# A minibinder against retinol-binding protein 1, mutant by mutant

The starting design is an 87-residue minibinder that lays its first two helices against a largely hydrophobic helical patch on retinol-binding protein 1 and the loops beside it.

Target sequence: MPVDFTGYWKMLANENFEEYLRALDVNVALRKIANLLKPDKEIVQEGDHMIIRTLSTFRNYIMDFQVGKEFEEDLTGIDDRKCMTTVSWDGDKLECVQKGEKEGRGWTQWIEGDELHLEMRVEGVVCKQVFKKVN

Starting design: SLDVSEAETALKLVREPNITADHIFDIIVVLEIIFEDNKTPEVLRLIEKVLQAIFRKLKEKPENYSKEDMKEIKRRAKKLLKEVRAQ

From binder helix 1, L2 rests on target A29, E6 on target L30 and I33, T9 on target I33 and F58, and L13 on target L36. From helix 2, H23 also meets target L36, while D26 forms a salt bridge with target K32 and V29 leans on that same lysine. Binder V30 covers target A29 and I33, and binder I33 covers target V28 and A29. Both chains have an I33, so watch which is meant.

Every structure and outcome here is a computer prediction, with nothing measured at the bench. Each mutant changes the binder and is built on the current lead, the best design so far.

## 1. E to D at position 6

Problem: With E to D at position 6, is predicted binding stronger or weaker?

Solution: Weaker. Binder E6 lies against target L30 and I33, and the mutant cannot be placed on the target with confidence. Aspartate keeps the charge but is one carbon shorter, so it probably offers these hydrophobic neighbours less nonpolar surface.

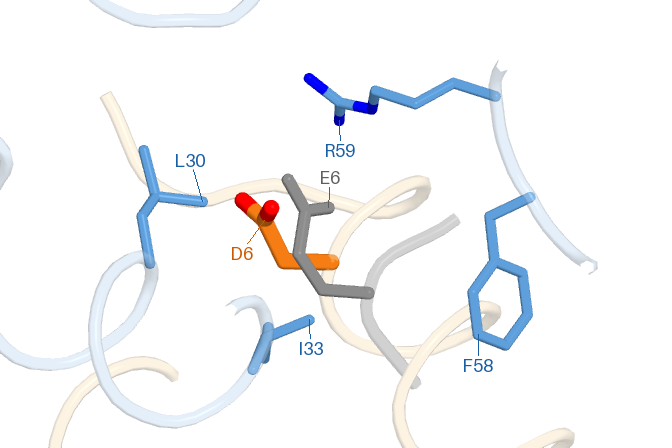
E to D at position 6, with the old side chain gray, the new one orange, and target L30, I33, F58 and R59 blue. Throughout, dashed lines are the polar contacts of just the one model drawn; some don't hold up in repeat predictions, and the text doesn't count them.

## 2. H to Y at position 23, I to M at position 33

Problem: Would H to Y at position 23 with I to M at position 33 bind less well than the current lead?

Solution: Yes, less well, by prediction. Binder H23 normally meets target L36, and binder I33 meets target V28 and A29. The mutant's contacts are uncertain, and either the larger ring or the more flexible methionine could be responsible.

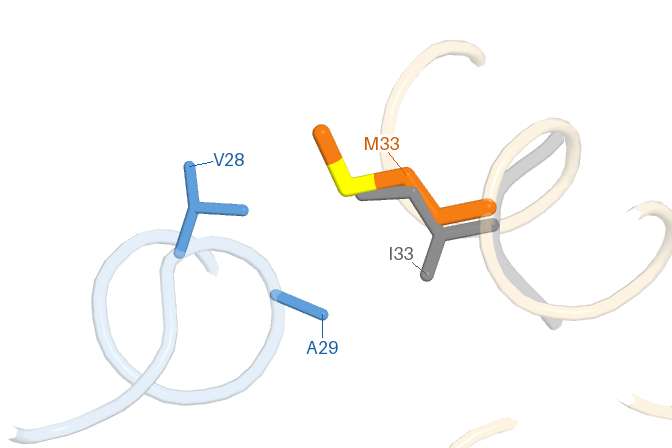
I to M at position 33, beside target V28 and A29.

## 3. I to Q at position 27

Problem: What's the verdict on I to Q at position 27?

Solution: Unfavourable, with far weaker predicted binding. Binder I27, on helix 2, only grazes target L36, and the mutant has no dependable pose. So light a contact hardly explains the loss; perhaps isoleucine also supports the binder's own packing in a way polar glutamine cannot.

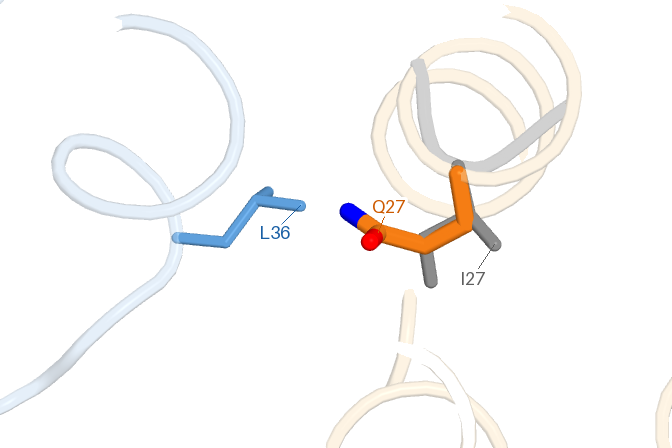
I to Q at position 27 near target L36, with the mutant overlaid on the current lead's pose.

## 4. S to N at position 5, E to R at position 6

Problem: Which binds more tightly, the current lead or the mutant with S to N at position 5 and E to R at position 6?

Solution: The current lead is expected to. Its S5 brushes target F58 and its E6 rests on target L30 and I33, while the mutant's placement is unresolved. Arginine may suit that hydrophobic spot poorly, but its effect cannot be separated from the asparagine's.

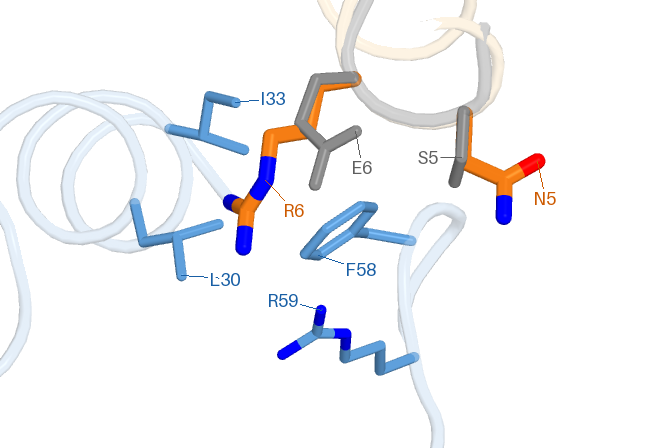
S to N at position 5 and E to R at position 6, overlaid on the current lead's pose near target L30, I33, F58 and R59.

## 5. V to F at position 30, I to E at position 33

Problem: Does V to F at position 30 with I to E at position 33 damage binding?

Solution: It does; modelled binding suffers badly. Together, binder V30 and I33 cover target V28, A29 and I33. No reliable arrangement emerges for the mutant. The ring may crowd the target helix, and glutamate may pay for carrying a charge onto nonpolar surface.

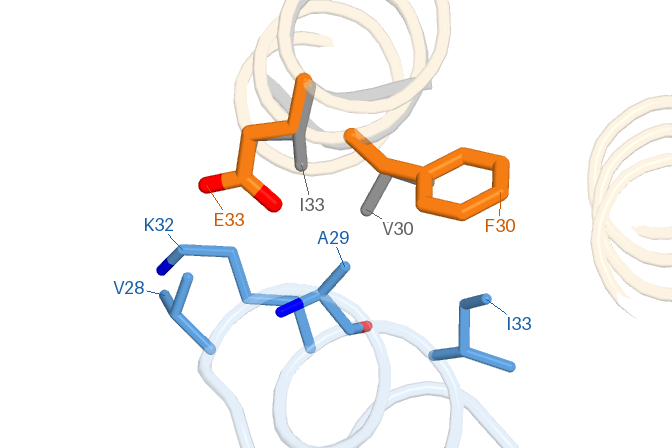
V to F at position 30 and I to E at position 33, overlaid on the current lead's pose near target V28, A29, K32 and I33.

## 6. I to V at position 27

Problem: Pick the word for binding after I to V at position 27: stronger or weaker?

Solution: Weaker, as computed. Binder I27 makes only glancing contact with target L36, and where the valine mutant sits is unclear. Valine is still hydrophobic and branched, which suggests that size matters here too.

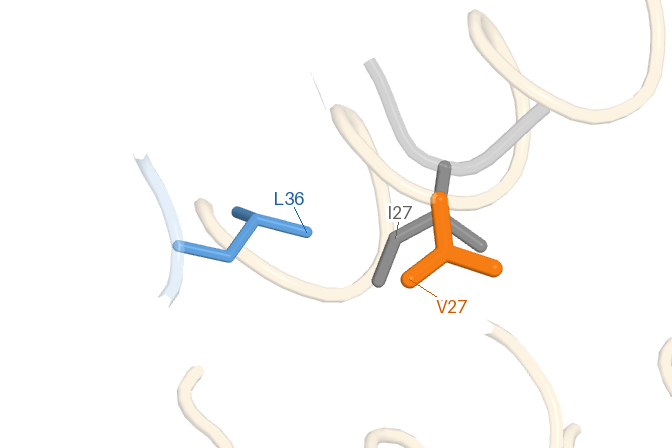
I to V at position 27, beside target L36.

## 7. K to A at position 12, L to V at position 13

Problem: Would K to A at position 12 with L to V at position 13 hold the target less well than the current lead?

Solution: Yes, predicted binding falls. On helix 1, binder K12 skims target T57 and L13 rests on target L36. The mutant yields no trustworthy contacts. Valine may fall short of the target leucine, though either change could contribute.

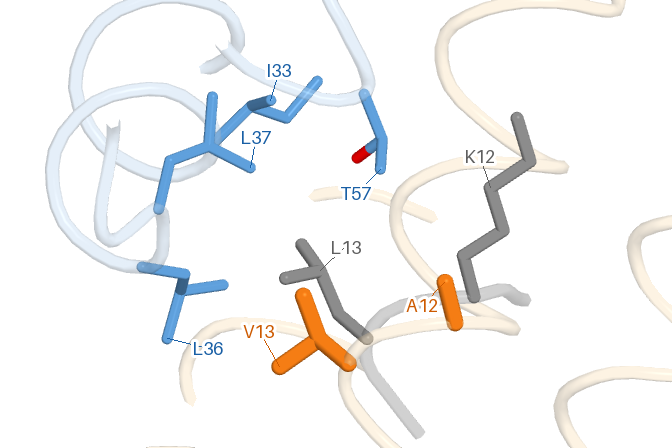
K to A at position 12 and L to V at position 13, with target I33, L36, L37 and T57.

## 8. E to V at position 6, H to Q at position 23

Problem: What's the verdict on E to V at position 6 with H to Q at position 23?

Solution: Favourable: predicted binding improves greatly, and this mutant becomes the current lead. Binder V6 keeps the contact with target I33 but not L30, and Q23 takes over histidine's place on target L36. Elsewhere, binder L13 gains target L37 and D26 gains target L36, while L2 leaves target A29. Removing a charge from a hydrophobic patch plausibly helps, but neither change can take the credit alone.

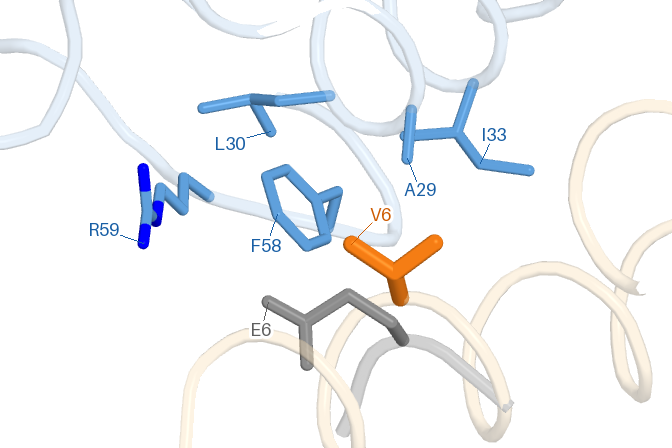
E to V at position 6, among target A29, L30, I33, F58 and R59.

## 9. V to F at position 6, A to R at position 10

Problem: Compare the current lead with the mutant carrying V to F at position 6 and A to R at position 10: which binds more tightly?

Solution: The current lead, by a wide predicted margin. Its V6 sits on target I33, which A10, a helical turn along, just reaches. The mutant finds no convincing pose, perhaps because one or both large side chains overcrowd that isoleucine.

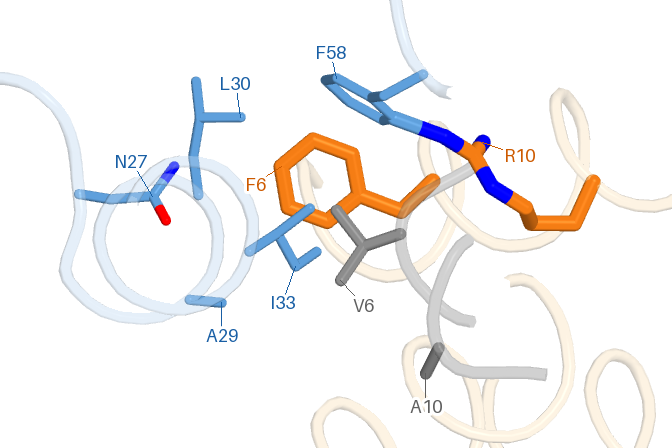
V to F at position 6 and A to R at position 10, with target N27, A29, L30, I33 and F58.

## 10. T to W at position 9

Problem: Does T to W at position 9 harm binding?

Solution: It does; computed binding drops sharply. Binder T9 touches target I33 and F58. Tryptophan keeps both, adds target L36 and L37, and hydrogen-bonds to target T57. However, binder L13 loses its hold on target L36 and L37. The ring appears to displace a useful neighbour, so extra contacts at one position need not make a better interface.

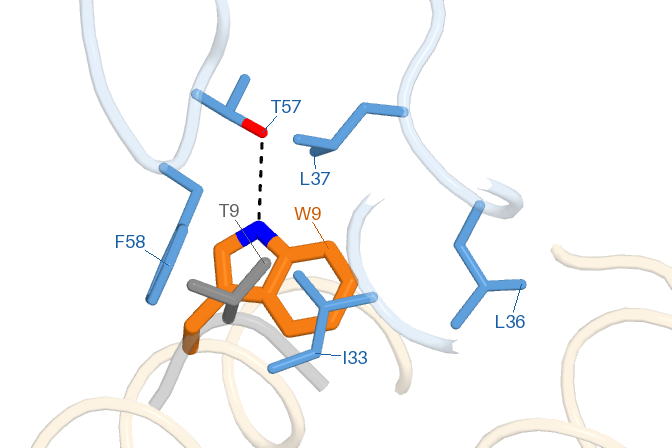
T to W at position 9, with target I33, L36, L37, T57 and F58.

## 11. V to R at position 30

Problem: Stronger or weaker: which describes binding after V to R at position 30?

Solution: Much weaker, in the prediction. In the current lead, binder V30 lies against target K32. The arginine mutant cannot be positioned reliably, but a long positive side chain next to that lysine would probably bring both crowding and repulsion.

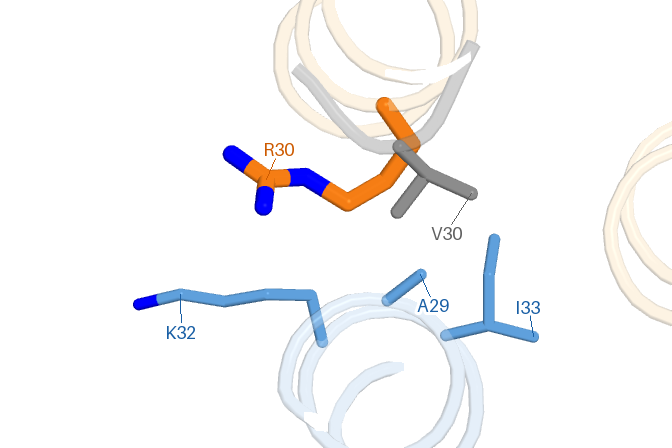
V to R at position 30, with target A29, K32 and I33.

## 12. Q to E at position 23

Problem: Would the mutant with Q to E at position 23 bind less well than the current lead?

Solution: Yes, it is predicted to bind far less well. Like Q23, binder E23 rests on target L36, and it adds a salt bridge to target K38. These contacts do not explain the loss. One possibility is that partly burying a charge costs more than the bridge repays.

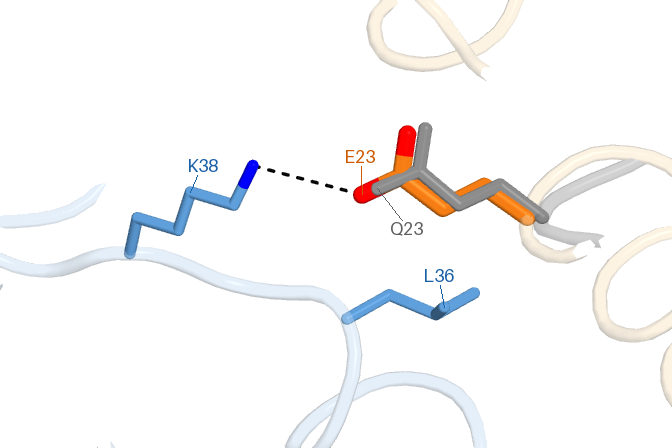
Q to E at position 23, with target L36 and K38.

## 13. I to R at position 27, I to R at position 34

Problem: What's the verdict on I to R at position 27 with I to R at position 34?

Solution: Unfavourable, with much weaker modelled binding. In the current lead, I27 sits on target L36 and I34 grazes target A29. The mutant adopts a different pose. Its R27 forms a salt bridge with target D4, lies against and hydrogen-bonds to target T6, and hydrogen-bonds to the backbone of target Q45. Its R34 packs and pairs with target E42, but comes near the like charge of target R53. The arginines probably make helix 2 a poor match for the original hydrophobic site.

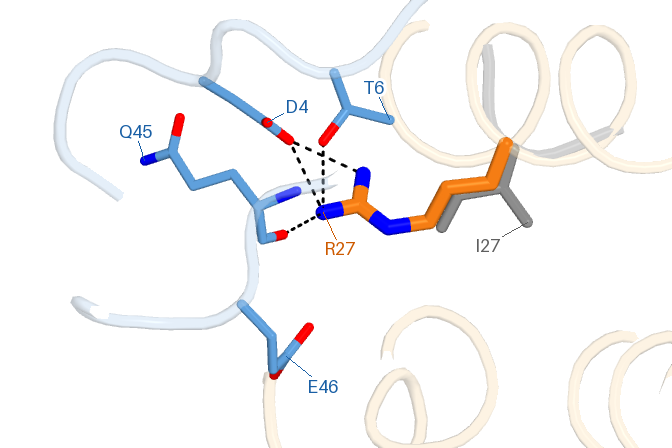
I to R at position 27 near target D4, T6, Q45 and E46, with the current lead overlaid on the mutant's pose.

## 14. D to Y at position 26

Problem: Which binds more tightly, the mutant with D to Y at position 26 or the current lead?

Solution: The current lead, according to the prediction. Its D26 touches target L36, while tyrosine lies against both target K32 and L36. Aspartate pairs with K32 in the starting design, so a negative charge near that lysine may be worth more than the ring's added packing.

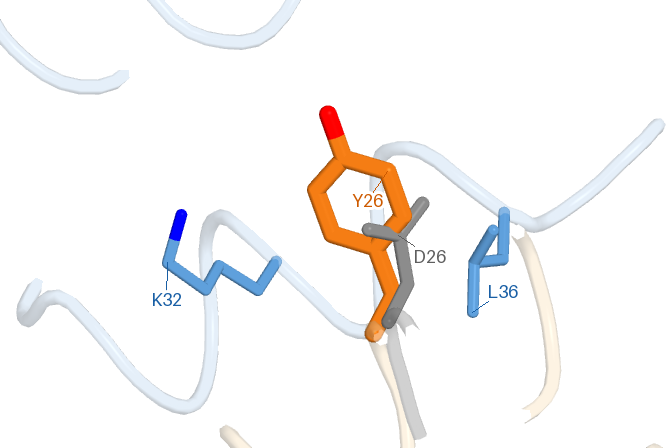
D to Y at position 26, with target K32 and L36.

## 15. K to N at position 12

Problem: Does K to N at position 12 damage binding?

Solution: It doesn't; predicted binding is about the same, and the current lead stays. Binder K12 only skims target T57, and asparagine makes no lasting contact with the target. The position seems peripheral.

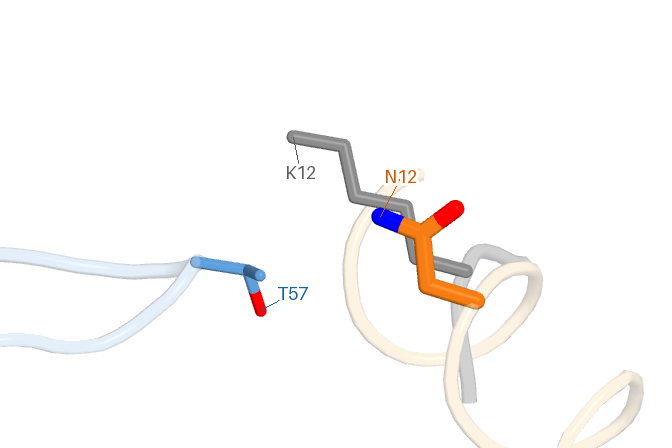
K to N at position 12, near target T57.

## 16. S to E at position 5, V to A at position 30

Problem: Is binding stronger or weaker with S to E at position 5 and V to A at position 30?

Solution: Stronger, as modelled, and both changes pass into the current lead. Where binder S5 merely brushes target F58, E5 forms a salt bridge with target R59. Binder A30 sits on target A29 and I33, in place of valine's contact with target K32. Binder V6 also gains target L30 and I34 settles on target A29, while V29 loses target K32. The charge pair may help, and alanine may let the helices nestle closer, but their shares are unknown.

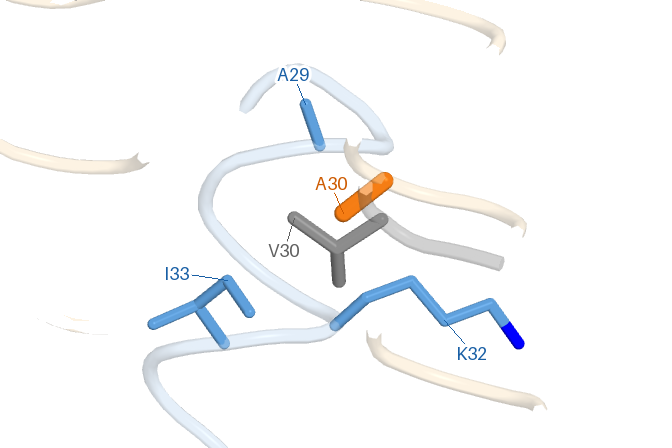
V to A at position 30, with target A29, K32 and I33.

## 17. V to L at position 6

Problem: Would the mutant with V to L at position 6 bind less well than the current lead?

Solution: No, it is expected to bind better, and it becomes the current lead. Binder V6 contacts target L30 and I33; leucine keeps these and extends to target A29 and F58. Binder V29 also regains target K32. With only one change made, the gain belongs to leucine, whose longer reach seems to fill this hydrophobic hollow.

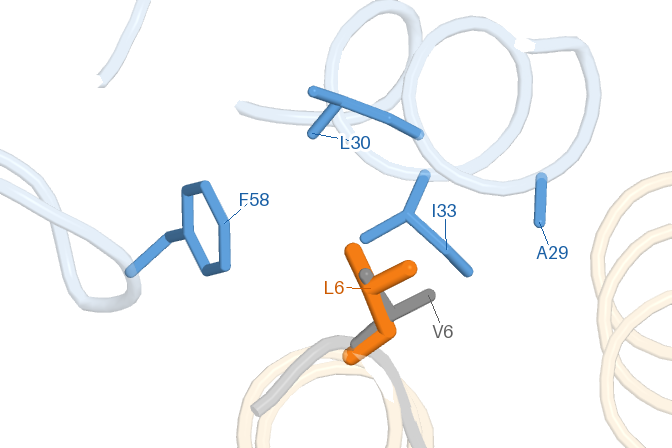
V to L at position 6, among target A29, L30, I33 and F58.

## 18. L to W at position 13, I to L at position 27

Problem: What's the verdict on L to W at position 13 with I to L at position 27?

Solution: Unfavourable, with far weaker computed binding. Binder position 13 still meets target L36 and L37, and position 27 still meets target L36, so the contacts leave the loss unexplained. Tryptophan's bulk or leucine's different branching may spoil the fit.

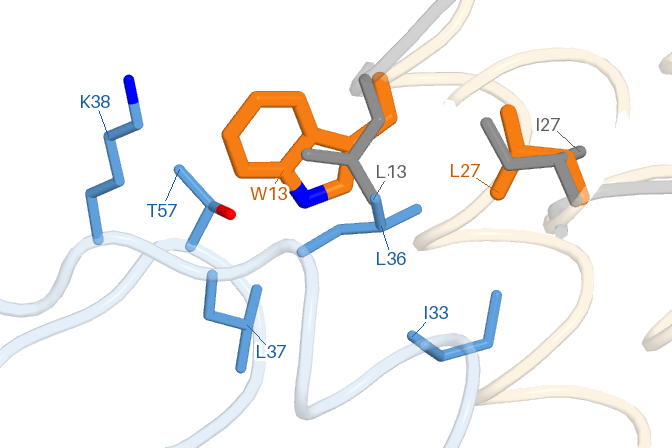
L to W at position 13 and I to L at position 27, with target I33, L36, L37, K38 and T57.

## The best design and what the target wants

Mutant 17 is the best of the series, with a confidently modelled interface and far better predicted binding than the start. It carries S to E at position 5, E to L at position 6, H to Q at position 23 and V to A at position 30.

Final design: SLDVELAETALKLVREPNITADQIFDIIVALEIIFEDNKTPEVLRLIEKVLQAIFRKLKEKPENYSKEDMKEIKRRAKKLLKEVRAQ

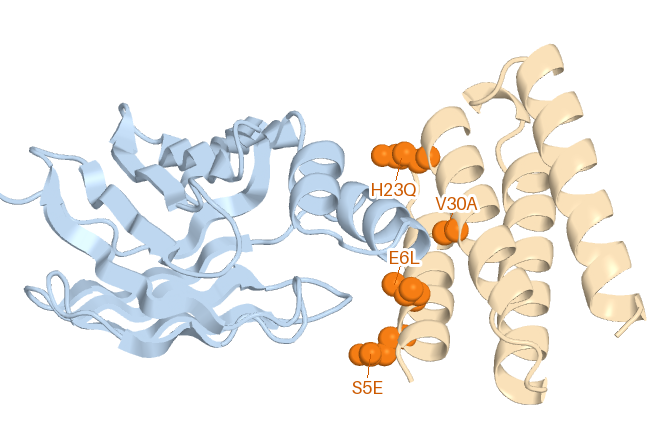
The final complex, with the target pale blue, the binder pale orange, and side chains that differ from the start as orange spheres.

The predictions favour a closely fitted, mostly aliphatic face. On binder helix 1, that means leucine at position 6 against target A29, L30, I33 and F58, a modest threonine at 9 against target I33 and F58, and leucine at 13 against target L36 and L37. On helix 2, it means isoleucine at 27 on target L36, a small residue at 30 over target A29 and I33, and isoleucines at 33 and 34 around target A29, with the former also covering target V28.

Around that face, the predictions favour selected polar residues. Binder E5 pairs with target R59, and D26 pairs with target K32, on which binder V29 also rests. At position 23, beside target L36, neutral glutamine is much preferred to glutamate.

They disfavour a shorter or polar side chain at position 27, arginine at 30, tryptophan at 9 and tyrosine at 26. Paired changes also warn, less directly, against large rings at 6, 13 and 30, and against charges at 10, 27, 33 and 34. A new contact or salt bridge is no guarantee of better predicted binding, so judge each side chain by how the whole face fits around it.